Variants of an antibody Fv against an actinomycete cupin protein

The target is an (S)-ureidoglycine aminohydrolase cupin domain-containing protein from Actinomycetes: MSENEALASAKTGSETVSLRHVMANTVALPQPQSKPTSRTGQMESTLSLWEAGPHTSTGVWECEPGEFTAVRDTCTEVCQILSGTATVHGDDGTSVHLAAGSLLVLPIGWRGTWVIHETIRKTYVLVGAATEPEPIAEPH

Our starting binder is an antibody Fv: VH: QVQLQESGPGLVKPSQTLSLTCSFSGFSISFPHIGIGWIRQPSGKGLEWLAYIYYEDGKGYNPSLKSRLTISKDTSKNQVSLKITSVTAADTAVYFCARLTNNYFTYWGQGTLVTVSS VL: DIQMTQSTSSLSASVGDRVTITCRASQRIDLFLAWYQQKPGKAVKLLIYYNTLLWSGVPSRFSGSGSGTDYTLTISSLQQEDFATYFCQQLYSNPLTFGQGTKLEIK

Predicted complex (target, then binder):
């Protein structure tokens, strides 16, 4: 299926801000690459759809079955599982099972392990420390 | 404000090791899916990707140069370094570092010229 | 390795012209393509990612199109500041590869 329509920017004239749209459950992802923190040699792939400055992003991610560690030292992650199954273990001893429809929040400072049982596809929003808008200059 | 700046030796003799440093601000490479890449451009020629380093030490090297390249990071200093061993005249180029988001380069430094000459 | 080819090395055009620049991949890259602008003495700028999405701050006169192996950058009404060299890049797989560039010059 062509991804042109799903990824197209609707921006019109330099005066308007355009929305972004993708069919997250079906959009093609780039060639998978080794996940560096995997203990089992998992492959992962990411489409990063949009950024709001250097500290906020959203996209689609996919990863094979297996086990990997993850940290969120600089951001909160909000994600929703579109397909697959996994168990997420926090270093604090918490554990949660994920399936399609799960909504997960990994707050800033979170550390843990993902155990993927069936290939996960998810959407994510990453929110780091916001850069404050530059103040409007006042006439002197 | 995202900024990147390359620093390098300017002139390097053949067979020596070229060391480059990318200093950046306004973002963190501890942020998922964000990294630093190195690209070079010989005079009057196209762009050649050299290497990248991502969040949690995910690295990639151009296979044609892999045996000569080492990329590393110092997250506490917001720096990424590239070393190229055994340089020849073919390594003369402008070297860029750039902020990398999942295989595309969102912000680039202005580049630093490195000349390999006796 | 995926080779990216920009068959035209230079183009001449006038302000106000509609300009197209082409890029061909040696295999299907499924819209995983970016366009960059390079001017002498300035940092390279990202224009378009994932074939059709404009990067922040890029004027709407720039657009990307194409599919499979054949891709096009269009500038709908050329402005004085658009005279530059334009590169495509495939985003699909390593090694990351660029086209040779197309220099857009004043007629």
């Amino acid at each position: 299926m062509s991804e042109n329509e799903a990824l197209a920017s609707a921006k019109t004239g330099s005066e308007t801000v355009s929305l972004r749209h993708v069919m997250a459950n079906t959009v093609a992802l780039p060639q998978p690459q080794s996940k560096p923190t995997s203990r089992t040699g998992q492959m992962e792939s990411t489409l990063s759809l949009w950024e709001a400055g250097p500290h906020t992003s959203t996209g689609v991610w996919e990863c094979e079955p297996g086990e990997f560690t993850a940290v969120r030292d600089t951001c909160t992650e909000v994600c929703q599982i579109l397909s697959g199954t996994a168990t997420v273990h926090g270093d604090d001893g918490t554990s949660v099972h994920l399936a399609a429809g799960s909504l997960l929040v990994l707050p800033i400072g979170w550390r843990g392990t993902w155990v993927i049982h069936e290939t996960i596809r998810k959407t994510y929003v990453l929110v780091g420390a916001a850069t404050e808008p530059e103040p409007i200059a006042e006439p002197h | 404000q995202v900024q990147l700046q390359e620093s390098g030796p300017g002139l390097v003799k053949p067979s020596q090791t070229l060391s480059l440093t990318c200093s950046f601000s306004g973002f963190s490479i501890s942020f998922p899916h964000i990294g630093i890449g190195w690209i070079r451009q010989p005079s009057g020629k196209g762009l050649e990707w050299l290497a990248y380093i991502y969040y949690e030490d995910g690295k990639g090297y151009n296979p044609s140069l892999k045996s000569r390249l080492t990329i590393s990071k110092d997250t506490s200093k917001n720096q990424v370094s590239l070393k190229i061993t055994s340089v020849t005249a073919a390594d003369t180029a402008v070297y860029f570092c750039a902020r990398l988001t999942n295989n595309y380069f969102t912000y680039w430094g202005q580049g630093t010229l490195v000349t390999v000459s006796s | 390795d995926i080779q990216m080819t920009q068959s035209t090395s230079s183009l001449s055009a006038s302000v106000g012209d509609r300009v197209t620049i082409t890029c061909r991949a040696s295999q299907r890259i499924d819209l995983f393509l970016a366009w960059y602008q390079q001017k002498p003495g300035k940092a390279v700028k990202l224009l378009i990612y994932y074939n059709t999405l404009l990067w922040s701050g890029v004027p709407s006169r720039f657009s990307g199109s194409g599919s499979g192996t054949d891709y096009t950058l269009t500038i709908s009404s050329l402005q004085q500041e658009d005279f530059a060299t334009y590169f495509c890049q495939q985003l699909y797989s390593n090694p990351l590869t660029f086209g040779q560039g197309t220099k857009l010059e004043i007629k």

Numbering runs sequentially along each chain, without an antibody scheme, and binder residues are marked VH or VL. Every structure and every change in binding we discuss is a computed prediction, and none has been measured at the bench.

Let's look at the site. Through its middle runs a target strand, where VH R99 forms a salt bridge with target E51 and VH T101 hydrogen-bonds to the same carboxylate. VH N102, VH Y104, VL Y49 and VL Y50 hydrogen-bond to the strand's backbone. Nearby, VH F31 and P32 rest against target C75 and L126. VL F32, Y92, S93 and N94 follow the target loop from A28 to Q33, while VL L53 and L54 meet target R20. Each mutant is made from the best design so far, which we call the parent, and is compared with it.

1. When VH T101R + VL S93Y is introduced into the parent, predicted binding declines sharply. In the parent, VH T101 hydrogen-bonds to target E51 and VL S93 lies against target Q31. The mutant cannot be placed reliably on the target, so we have no new contacts to read. Both side chains grow, which could cause crowding, but we cannot tell which substitution is responsible. We keep the parent.

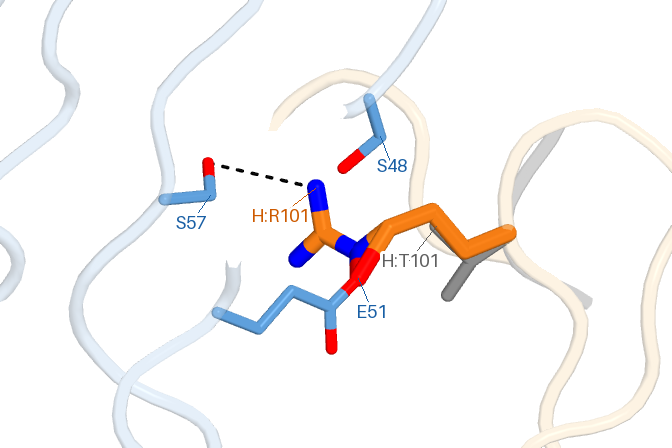
VH T101R is shown near target S48, E51 and S57, with the old side chain in gray, the new one in orange and target residues in blue. Here and below, any dashes link polar atoms that lie close in one sampled model; the text follows the consensus of the predictions, so the two can differ.

2. The sequence containing VH D57E + VH R99G is predicted to bind far more loosely. VH D57 only grazes target P36, whereas VH R99, in CDR-H3, pairs with target E51. The mutant's position is uncertain, but glycine has no side chain with which to make that salt bridge. Its loss is a plausible cause, although the pair does not isolate it. Neither substitution goes forward.

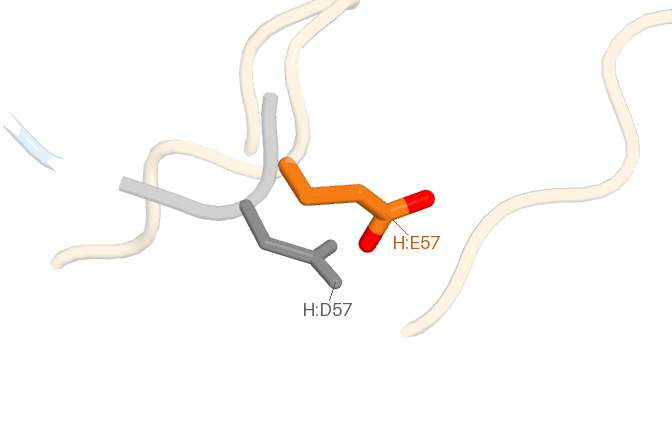
VH D57E is shown, with no target residue close enough to be drawn.

3. Modelled binding after VH G58F is much worse than the parent's. This CDR-H2 glycine just brushes target P36, and with phenylalanine there is no trustworthy picture of the complex. The ring may lack room, or the loop may need glycine's backbone freedom. The glycine stays.

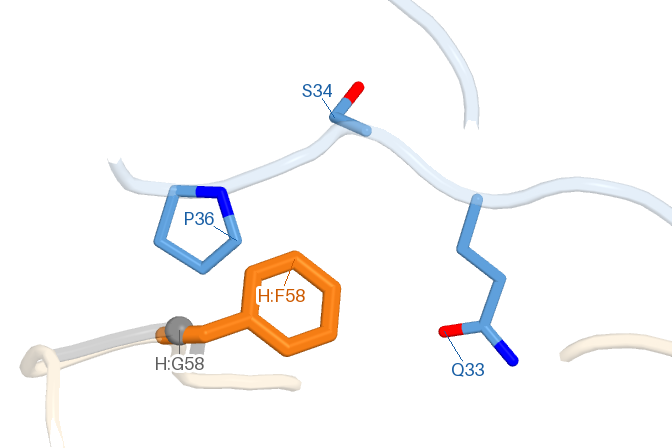
VH G58F is shown with target Q33, S34 and P36.

4. In the prediction, VL T52N appears to boost binding. The threonine, in CDR-L2, hydrogen-bonds to the backbone of target L7, while the asparagine makes no lasting contact with the target. The contacts therefore do not explain the gain, though they suggest that this hydrogen bond is dispensable. This mutant becomes the parent.

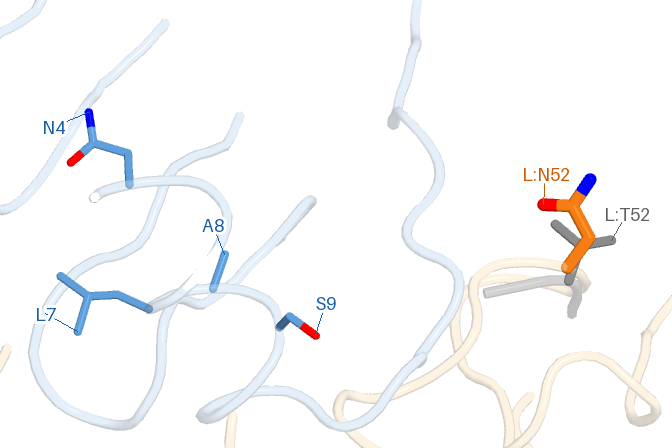
VL T52N is shown with target N4, L7, A8 and S9.

5. For the VL L53E mutant, computed affinity declines steeply. The leucine rests against target R20, and the glutamate keeps that contact and adds a salt bridge. On paper that looks attractive. However, a carboxylate is costly to take out of water, and an ion pair may not repay the cost where a nonpolar side chain otherwise sits. The parent is retained.

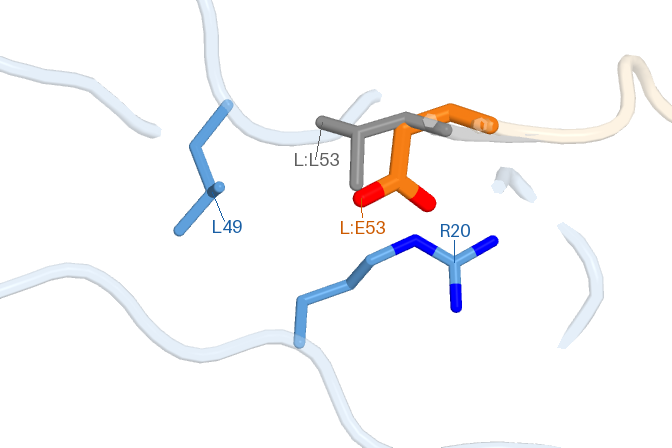
VL L53E is shown with target R20 and L49.

6. Under VL L96F, predicted affinity moves far downward. This CDR-L3 leucine has no persistent contact with the target, and the phenylalanine only skims target Q33. Meanwhile VH H33 loses its contact with target T46. Since this part of CDR-L3 usually lies where VH meets VL, the larger ring may disturb how the two domains present their loops. We keep the leucine.

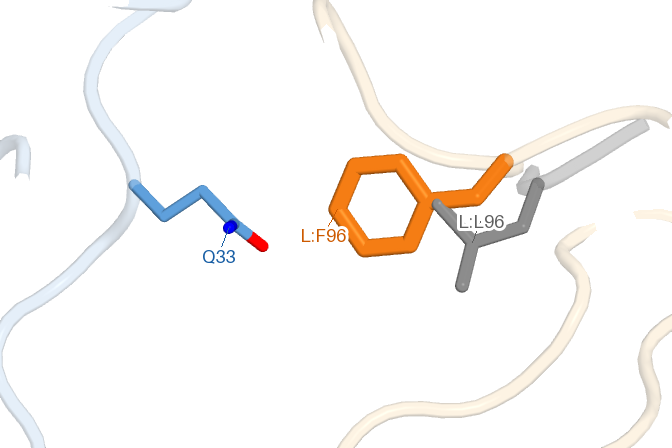
VL L96F is shown with target Q33.

7. When VH N102V + VL L53F is introduced into the parent, modelled binding improves. VH V102 lies against target T46 and S48, as the asparagine does in the parent. VL F53 keeps the contact with target R20 and also reaches target L49. Elsewhere, VH E56 settles against target P36 but approaches the like charge of target E44. A broader nonpolar surface at VL 53 could help, which would also fit glutamate's poor showing there, but we cannot divide the credit. Both substitutions go forward.

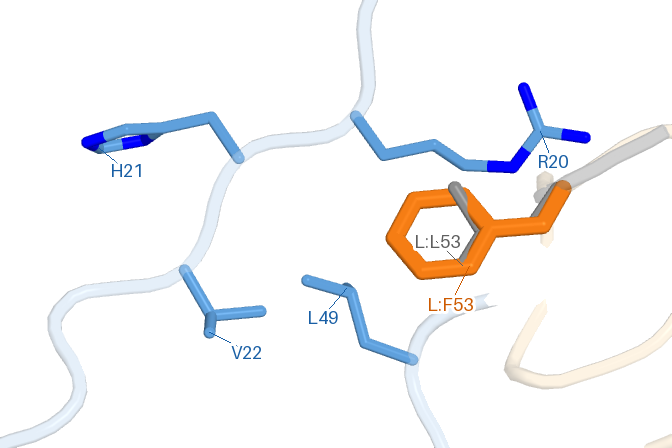
VL L53F is shown with target R20, H21, V22 and L49.

8. The sequence containing VH V102Y is expected to bind more loosely. Valine touches target T46 and S48, while tyrosine keeps only the first. VH Y55 and Y104 gain contacts with target V71 and S48, respectively. But VH H33 comes away from target T46, and VH E56 loses both its salt bridge to target K35 and its contact with target P36. The bulky ring seems to shift its neighbors, so we stay with valine.

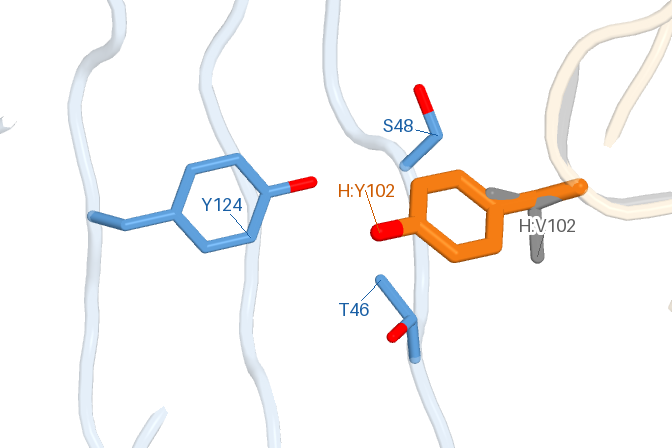
VH V102Y is shown with target T46, S48 and Y124.

9. Predicted binding after VH Y54N is better than the parent's. The CDR-H2 tyrosine makes no consistent contact with the target, and the asparagine only brushes target P36. In CDR-H3, VH Y104 now lies against target S48, while VH V102 gives up that contact. The smaller residue may let the loops settle differently, but its own contacts do not account for the gain. This mutant is our new parent.

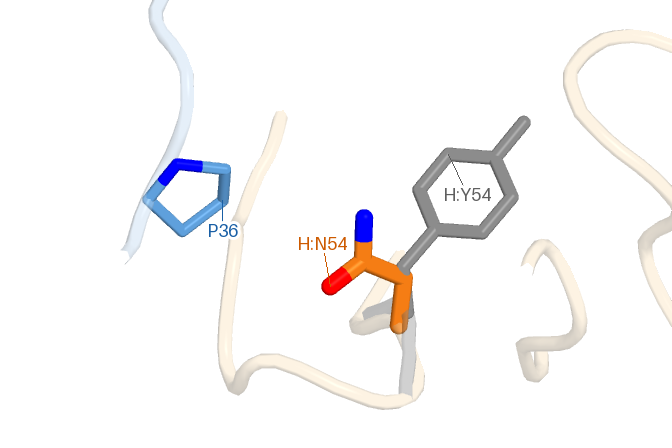
VH Y54N is shown with target P36.

10. For the VH Y55R + VL W55P mutant, computed affinity declines. VH Y55 lightly touches target K35. The arginine instead hydrogen-bonds to the backbone of target V71, but brings its positive charge close to target R72. VL W55 lies against target E51, whereas the proline merely grazes target R20. Charge repulsion, lost aromatic surface or proline's backbone constraint could each contribute. Neither substitution is kept.

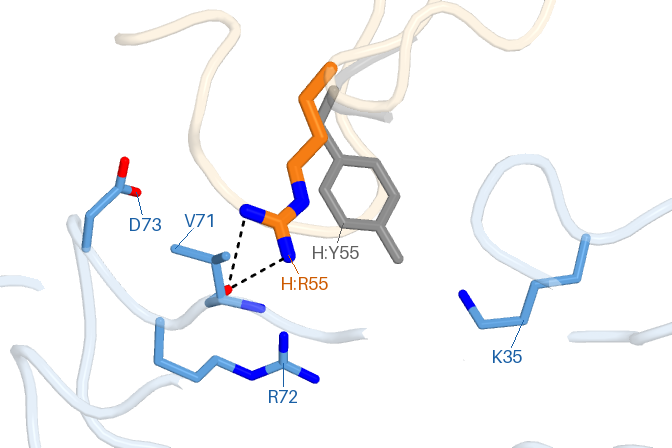
VH Y55R is shown with target K35, V71, R72 and D73.

11. Under VL D30N, predicted affinity hardly moves. Aspartate and asparagine both make only glancing contact with target A28 from CDR-L1, so the charge here seems to matter little. A new hydrogen bond from VL S60 to the backbone of target G13 brings no evident benefit. The parent stays.

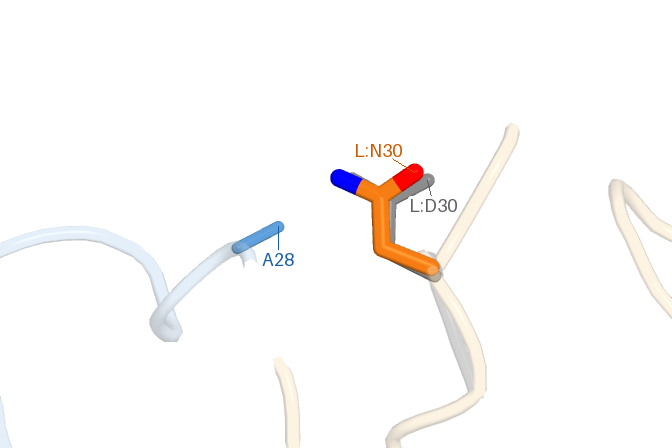
VL D30N is shown with target A28.

12. When VH T101H + VL S93F is introduced into the parent, modelled binding holds about steady. Like threonine, VH H101 touches and hydrogen-bonds to target E51, and it adds both kinds of contact with target S48. VL F93 lies against target Q31, as serine does. Recall that mutant 1 changes these same positions in an earlier parent. Larger residues evidently can fit, so that loss probably depends on the particular side chains or their background. We carry neither substitution forward.

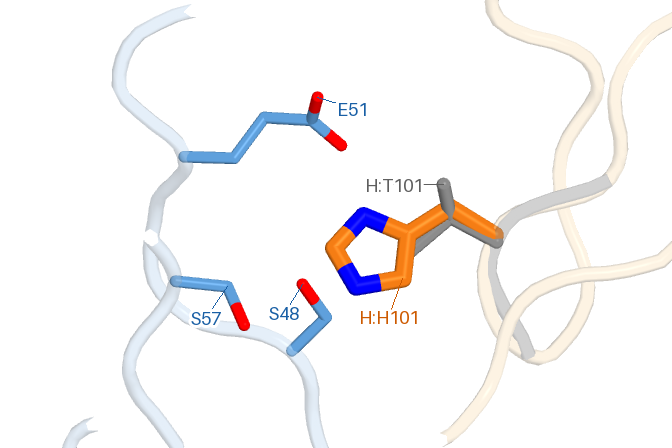
VH T101H is shown with target S48, E51 and S57.

13. The sequence containing VH F31Y is predicted to bind about as tightly as the parent. Both rings rest on target C75 and L126 from CDR-H1. Tyrosine gives up the contact with target H55 and hydrogen-bonds to target S57 and the backbone of target L126. Those bonds may only repay the cost of taking a hydroxyl out of water. Phenylalanine remains.

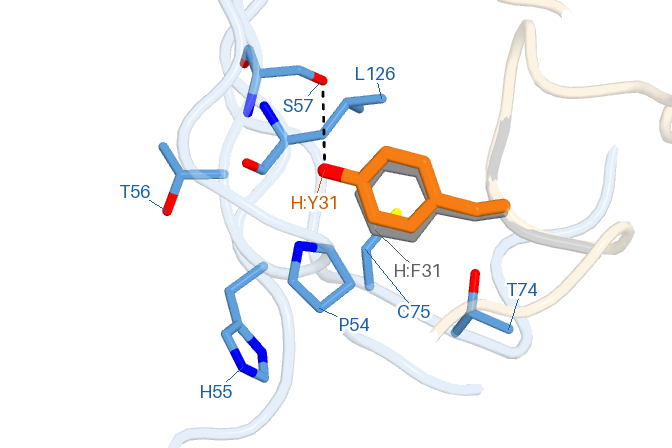
VH F31Y is shown with target residues including H55, S57, C75 and L126.

14. Computed binding after VL F32L is on par with the parent's. The CDR-L1 phenylalanine spans target A28, L29, P30 and L47, while leucine reaches only target P30. VL Y50 gains a contact with target V22, and VL N94 loses its hydrogen bond to target Q33. The contacts do not readily explain why these losses cost so little. We keep the parent.

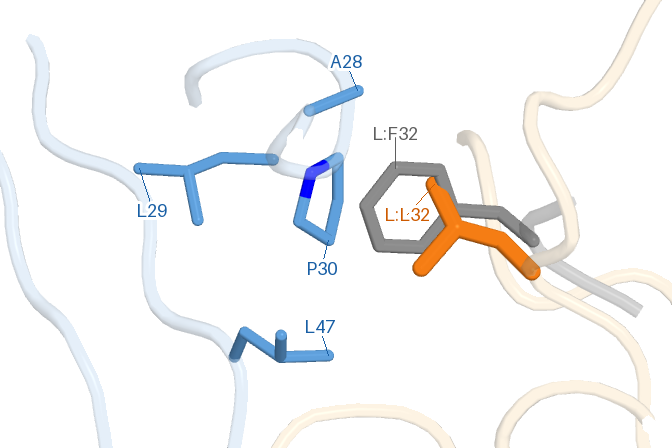
VL F32L is shown with target A28, L29, P30 and L47.

The best design in the series is mutant 9, which carries VH Y54N + VH N102V + VL T52N + VL L53F. It is predicted to bind far better than the start, and its interface is modelled with confidence.

Here is its sequence: VH: QVQLQESGPGLVKPSQTLSLTCSFSGFSISFPHIGIGWIRQPSGKGLEWLAYINYEDGKGYNPSLKSRLTISKDTSKNQVSLKITSVTAADTAVYFCARLTVNYFTYWGQGTLVTVSS VL: DIQMTQSTSSLSASVGDRVTITCRASQRIDLFLAWYQQKPGKAVKLLIYYNNFLWSGVPSRFSGSGSGTDYTLTISSLQQEDFATYFCQQLYSNPLTFGQGTKLEIK

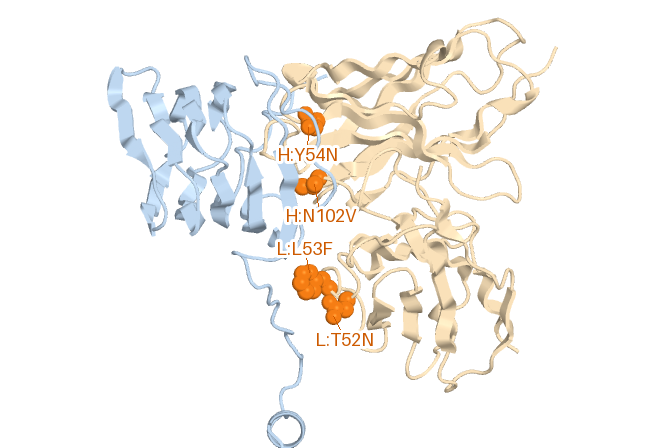
The whole final complex is shown with the target in pale blue, the binder in pale orange and the side chains that differ from the start as orange spheres.

So what does this target want from a binder? Along the central strand, the predictions favor a positive charge at VH 99 and a hydrogen-bonding residue at VH 101, both facing target E51, although these positions are only tested in pairs. They prefer compact valine to tyrosine at VH 102, against target T46, with VH Y104 meeting target S48. At VL 53 they favor a nonpolar side chain beside target R20, and phenylalanine also reaches target L49.

Around that core, either phenylalanine or tyrosine at VH 31 suits target C75 and L126, and either phenylalanine or leucine at VL 32 suits target P30. The best design also keeps VL W55 against target E51 and VL Y92 along target P30 and Q31. At the margins, asparagine is favored at VH 54 and VL 52, despite little direct contact.

The predictions argue against glutamate at VL 53 and against large rings at VH 58, VH 102 and VL 96. They also disfavor VH T101R + VL S93Y, VH D57E + VH R99G and VH Y55R + VL W55P as pairs. On this surface, an added hydrogen bond or salt bridge is not by itself a reason to expect tighter binding.